Student: Which surface does the binder cover on this target, a Nitrosopumilus output domain-containing protein from a Thermoprotei archaeon?

Target: MSVADWARLFIQAVDDALSMFGHTVKEVVLFYAKTKYGINETEIPFKLELFEDCLYEIFGEASKIIVRQIIEKFSERAEFRVKVERLCDLSRFMEDFPYPP

Starting 79-residue minibinder: NEEEEEEEEEVGGLSEEEREEARYVLKLFRILDEIKRDGRVSDEQRRQLDEILDYFVKVFGEDDRRTEFRKKLVEEAIQ

Tutor: Mainly two helical stretches, around target T24 and I58, with greasy side chains bordered by charges. All structures and binding effects here, however believable, are computed rather than measured.

Student: Binder L14 touches target K64 and I65, F29 lies against T24, V25, V28, I58 and F59, and D33 hydrogen-bonds to T24. Is the mutant with L14F, F29L and D33L better, worse or equivalent?

Tutor: Predicted far worse, with no reliable pose. Leucine cannot make aspartate's side-chain hydrogen bonds, though any replacement could be responsible. The start remains the baseline, our best design so far.

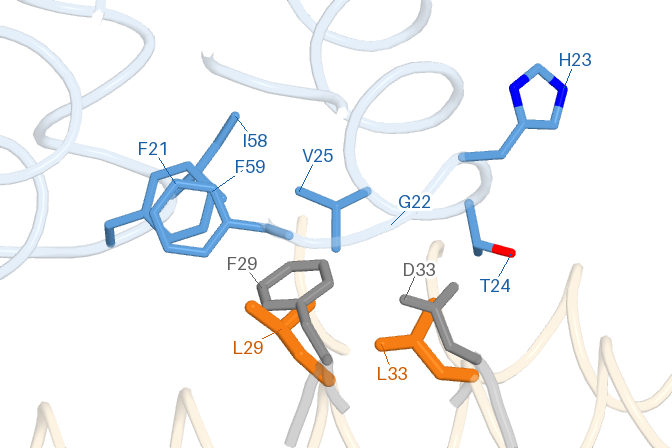
F29L and D33L near target T24 and F59, with old side chains gray, new ones orange and target residues blue. In every panel, a dashed line is a polar contact in that particular model; the description keeps to bonds found in a majority of the models.

Student: Binder L26 grazes target F21, A62 and I65, while F69 touches V28, Y32 and I58. Which binds more strongly, L26D with F69H or the baseline?

Tutor: The baseline, by a wide predicted margin. The mutant finds no dependable placement, perhaps because both replacements bring polar groups to greasy surfaces.

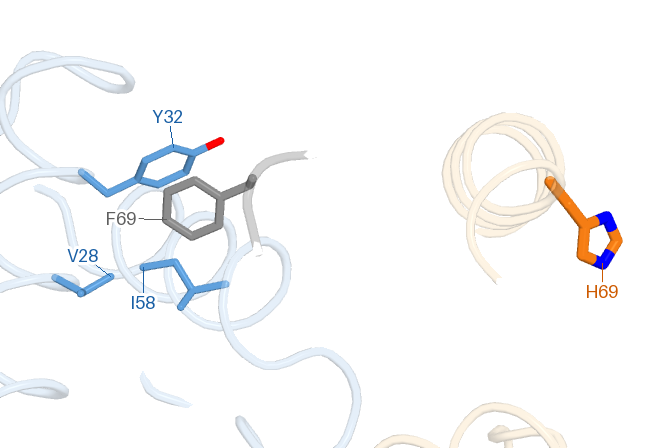
F69H overlaid on the earlier pose, beside target V28, Y32 and I58.

Student: Binder E18 and E21 adjoin target E61, E18 also pairs with K64, and L32 touches T24. Gain, loss or no change from E18D, E21K and L32Q?

Tutor: A large predicted loss, with no trustworthy pose. Lysine might relieve repulsion from target E61, but any benefit is hidden in this combination.

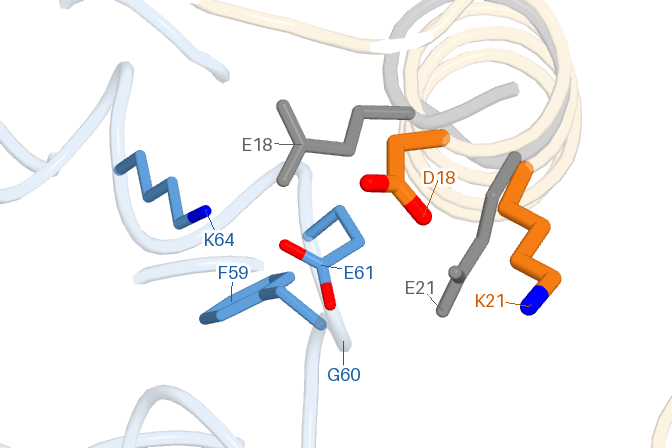
E18D and E21K overlaid on the earlier pose, near target E61 and K64.

Student: Binder V11 has no steady contact, and F69 lies on target V28, Y32 and I58. Do V11Q and F69L sacrifice binding strength?

Tutor: No, predicted strength improves, and both enter the baseline. Binder L69 keeps target Y32 and I58, so a ring seems unnecessary there. Q11 makes no steady contact, leaving the gain unexplained.

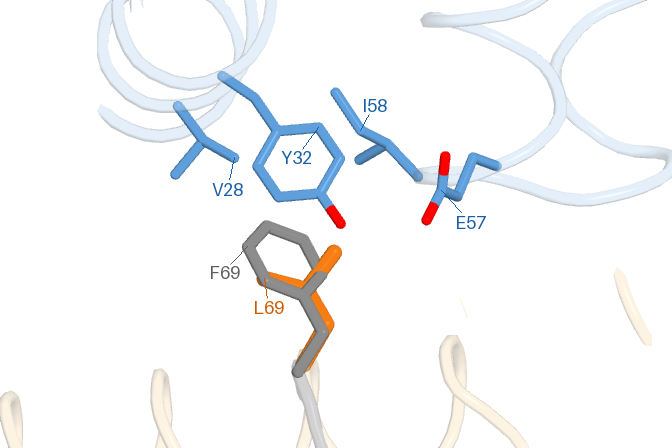
F69L beside target V28, Y32 and I58.

Student: Binder L14 touches target K64 and I65, D33 bonds to H23 and T24, and R66 brushes Y56, E57 and G60. Are L14W, D33L and R66Y an improvement?

Tutor: No, a big predicted step backward, without a credible pose. Losing aspartate's hydrogen bonds is again a suspect, as is the added bulk.

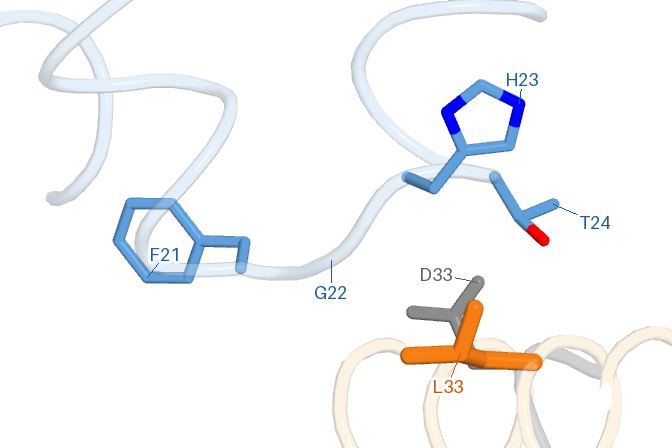
D33L overlaid on the earlier pose, near target H23 and T24.

Student: Binder E21 bonds to target E61's backbone, F29 rests between T24 and F59, and R66 skims E57. How do you rate E21I, F29W and R66Y?

Tutor: As a much worse binder in the prediction, with no settled pose. Tryptophan may crowd phenylalanine's site, and isoleucine gives up a hydrogen-bonding side chain.

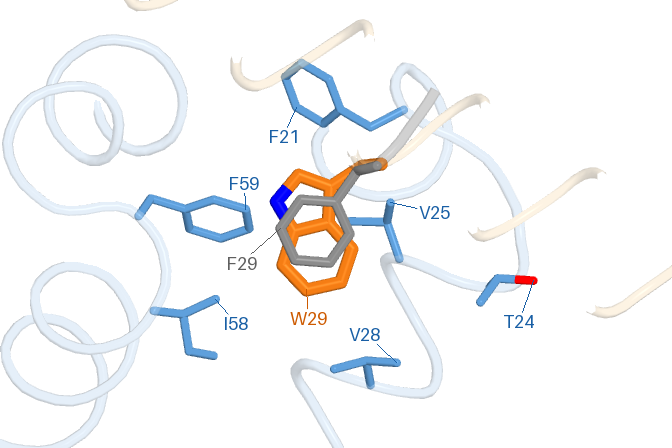
F29W among target T24, V25, I58 and F59.

Student: Binder L26 touches target F21, L32 touches T24, and R70 bonds to I58's backbone. How do L26F, L32I and R70Y rank against the baseline?

Tutor: The mutant is predicted to be far stronger and becomes the baseline. Binder F26 reaches target F21, A62, I65 and I66, while I32 and Y70 retain the old contacts and R66 settles onto target E57, I58 and F59. The ring probably fills a hydrophobic hollow better, although no mutant isolates it.

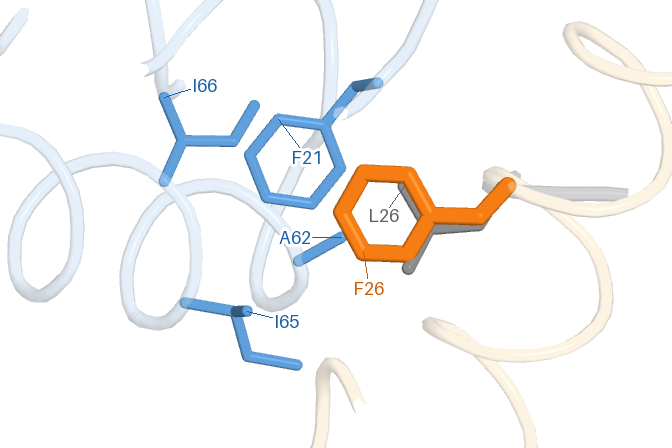
L26F among target F21, A62, I65 and I66.

Student: Binder E9 grazes target R68, E10 has no steady partner, and E18 pairs with K64 beside E61. Would E9M, E10L and E18V bring a gain?

Tutor: A large loss is predicted. Binder M9 reaches target M20, F21 and Q69, and L10 meets I65, but V18 lacks the salt bridge and L14 leaves target K64. The extra packing may not repay those losses.

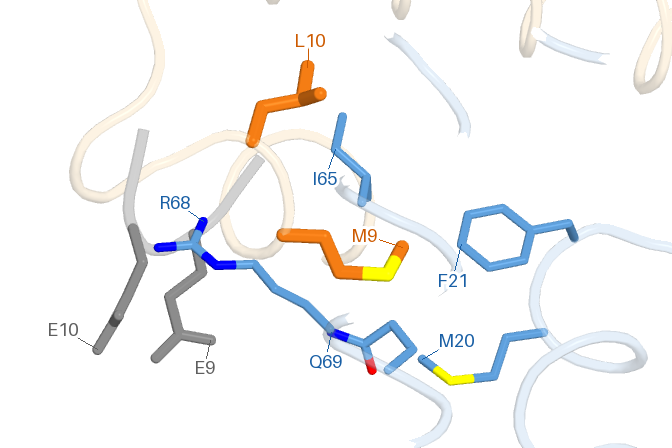
E9M and E10L near target M20, F21, I65 and Q69.

Student: Binder E7 has no steady contact, F29 touches target T24, V25 and F59, and L73 covers V28. Do E7D, F29Y and L73S cost strength?

Tutor: Yes, a great deal of predicted strength, and no reliable pose emerges. Two hydroxyls arrive at largely nonpolar contacts, where burying them could be costly.

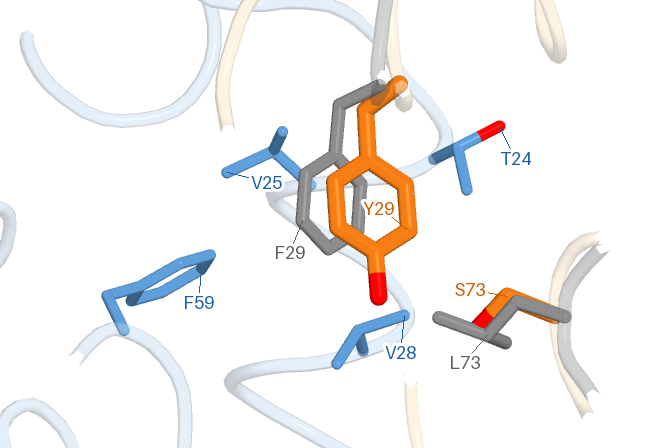
F29Y and L73S near target T24, V25, V28 and F59.

Student: Binder L14 touches target K64 and I65, and R66 runs along E57 through G60. Do L14A and R66H improve on the baseline?

Tutor: No, they are predicted roughly equal, so the baseline stays. The pose differs, however: binder A14 grazes target T24 and H66 grazes M20. The tie therefore says little about whether the original contacts are dispensable.

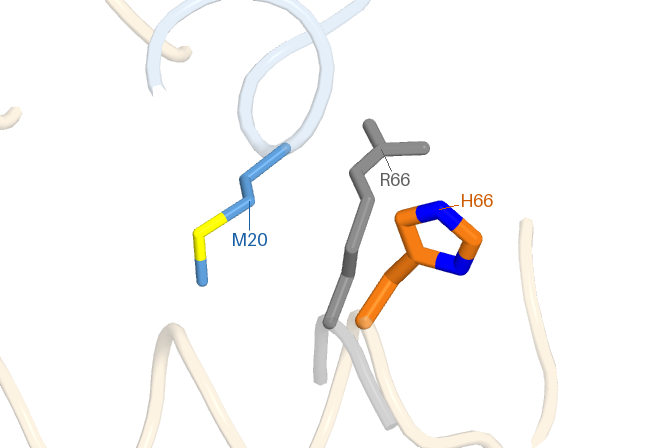
R66H near target M20, with the old binder overlaid on the new pose.

Student: Binder L14 meets target K64 and I65, F29 meets T24, V25 and F59, and D33 bonds to H23 and T24. What is your evaluation of L14F, F29M and D33N?

Tutor: A far worse predicted binder, lacking a dependable pose. Asparagine can hydrogen-bond, but aspartate's charge may suit the backbone NH groups at a helix's start. The other replacements confound that inference.

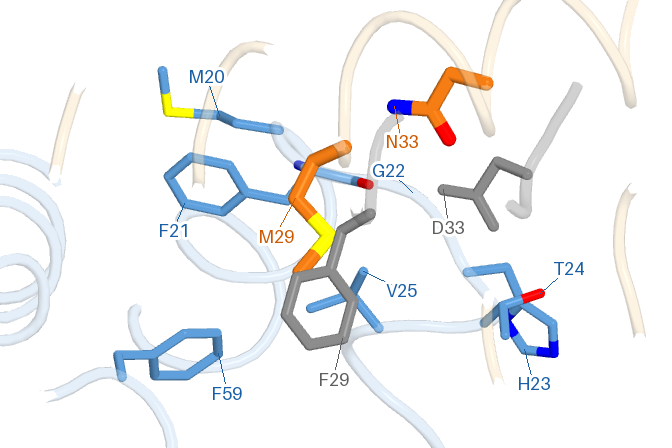
D33N and F29M near target H23, T24 and F59.

Student: Binder A22 touches target A62, I32 touches T24, and D33 bonds to H23 and T24. Which is stronger, the baseline or A22I, I32V and D33L?

Tutor: The baseline is predicted to be much stronger, and the mutant has no convincing placement. Besides the missing aspartate, isoleucine may overfill a close alanine-to-alanine contact.

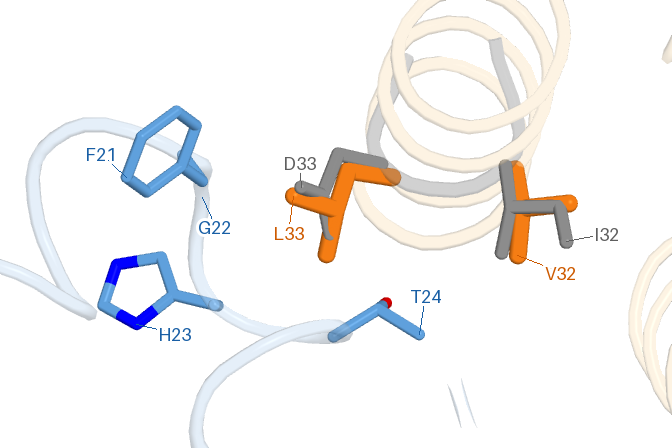
D33L and I32V overlaid on the earlier pose, near target H23 and T24.

Student: Binder E4 has no steady partner, E21 bonds to target E61's backbone, and F26 contacts F21, A62, I65 and I66. Gain or loss from E4D, E21D and F26Y?

Tutor: A heavy predicted loss. Binder D4 stays unengaged, D21 loses the hydrogen bond, and Y26 keeps only target F21. The hollow may have no place for a hydroxyl.

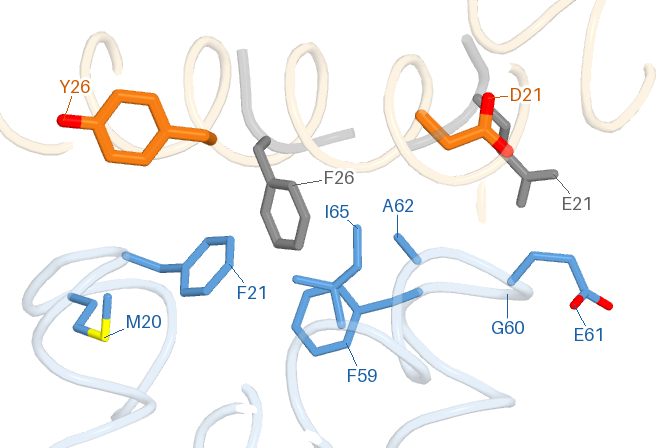
F26Y and E21D near target F21, E61, A62 and I65.

Student: Binder E7 and E10 lack steady contacts, while R66 lines target E57 through G60. Is strength sacrificed with E7Y, E10W and R66T?

Tutor: Yes, predicted strength falls sharply, with no trustworthy pose. Threonine lacks arginine's reach, but histidine there accompanied a tie, so the new rings may share the blame.

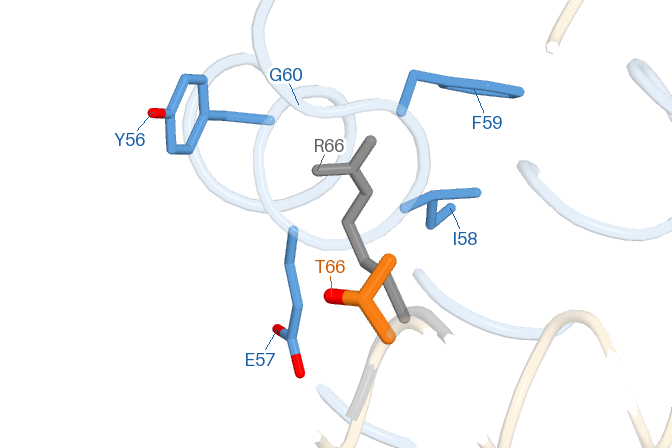
R66T overlaid on the earlier pose, beside target E57, I58, F59 and G60.

Student: Binder E10 has no steady partner, and F26 nestles among target F21, A62, I65 and I66. Are E10V and F26Q a step forward?

Tutor: No, a long step backward in the prediction, with no settled pose. Like aspartate and tyrosine, glutamine probably brings unwelcome polarity to that hollow.

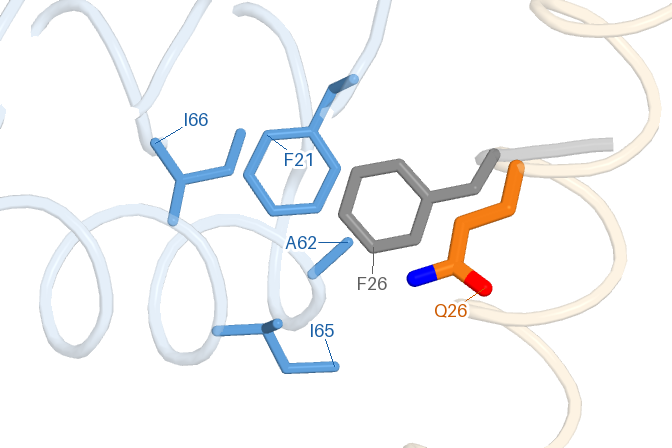
F26Q overlaid on the earlier pose, among target F21, A62, I65 and I66.

Student: Binder E4, E7 and E8, in the first helix, have no steady target contacts. Do E4V, E7A and E8T make a better, worse or equivalent binder?

Tutor: A better one, as predicted, and it becomes the baseline. Binder V4 meets target M20 and F21, A7 meets Q69, T8 meets I65, and E3 pairs with K73. Small uncharged side chains seemingly let this helix lie against the target, outweighing binder E18's lost salt bridge.

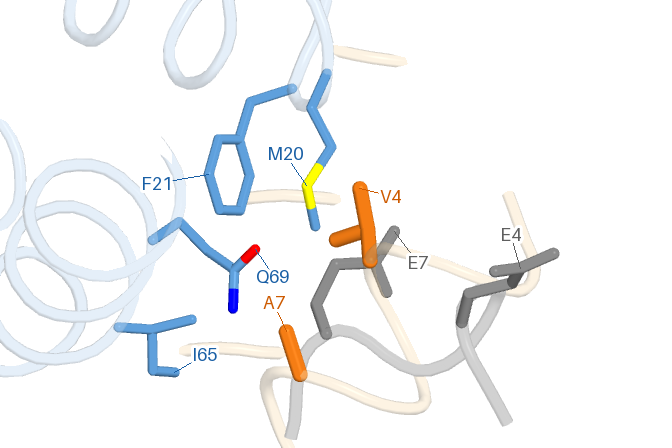
E7A and E4V near target M20, F21 and Q69.

Student: Binder E3 touches target M20 and pairs with K73, Q11 touches K64, I65 and R68, and E18 adjoins E61. Where do E3V, Q11D and E18Y rank?

Tutor: Far below the baseline in predicted strength. Binder V3 touches target M20, F21 and Q69, and Y18 stays on E61, but the salt bridge goes, D11 disengages, and V4 and A7 each lose a partner. The first helix may sit less well.

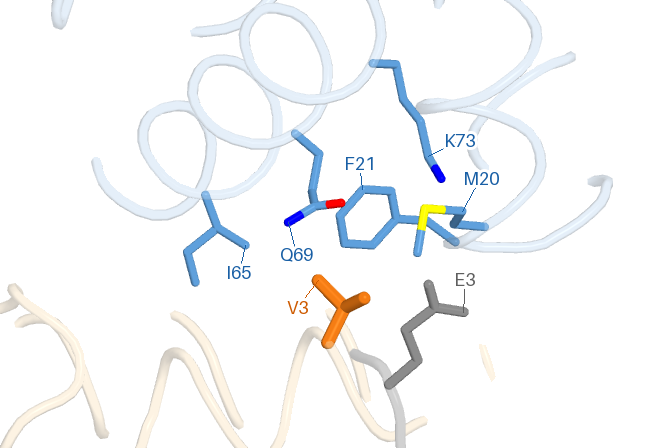
E3V near target M20, F21, Q69 and K73.

Student: Binder Q11 touches target K64, I65 and R68, R65 pairs with E57, and R66 lines I58 through G60, bonding to F59's backbone. Gain, loss or no change from Q11V, R65E and R66Q?

Tutor: A predicted loss, in a different pose. Binder V11 meets target E27 and F31, E65 has no steady contact, and Q66 skims M20 through G22. Reversing the charge facing target E57 plausibly contributes.

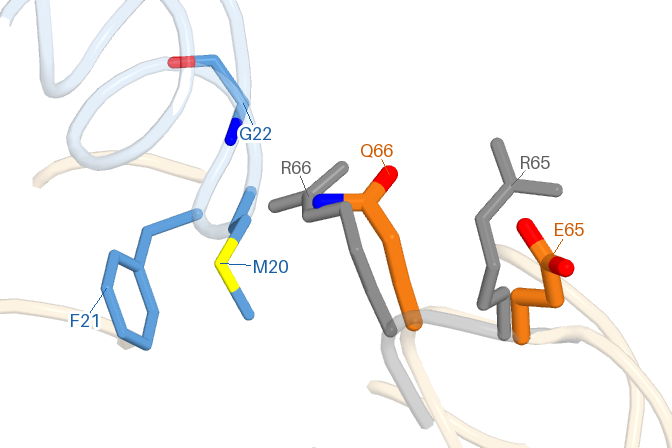
R66Q and R65E with target M20, F21 and G22, the old binder overlaid on the new pose.

Student: Which design is best overall?

Tutor: The one carrying V11Q, F69L, L26F, L32I, R70Y, E4V, E7A and E8T, predicted to bind far better than the start: NEEVEEATEEQGGLSEEEREEARYVFKLFRIIDEIKRDGRVSDEQRRQLDEILDYFVKVFGEDDRRTELYKKLVEEAIQ

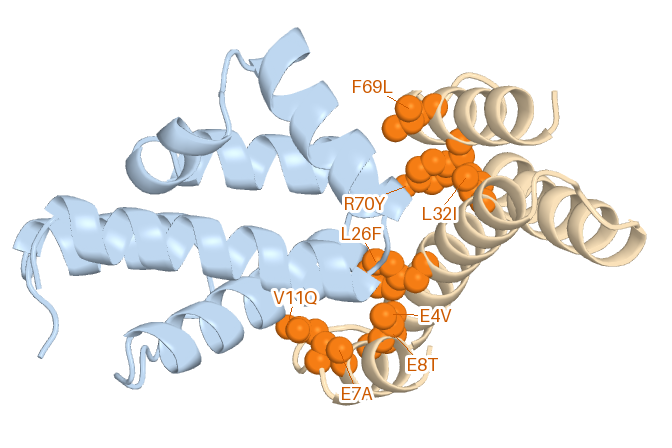
The final complex, with the target pale blue, the binder pale orange and side chains changed from the start as orange spheres.

Student: What does this target want from a binder?

Tutor: The predictions favor a hydrophobic center: binder F26 among target F21, A62, I65 and I66, F29 against T24, V25 and F59, and aliphatic side chains at binder 32, 69 and 73. Small uncharged residues at binder 4, 7 and 8 extend it. Around it, they favor binder D33 hydrogen-bonding to target H23 and T24, R66 along the backbone at F59, and salt bridges from binder E3, K36 and R65 to target K73, E27 and E57, respectively.

Since replacements always come in groups, individual preferences remain inferences. The predictions argue against polar groups at binder 26, replacing F29 or D33, and trading salt bridges for extra greasy contact.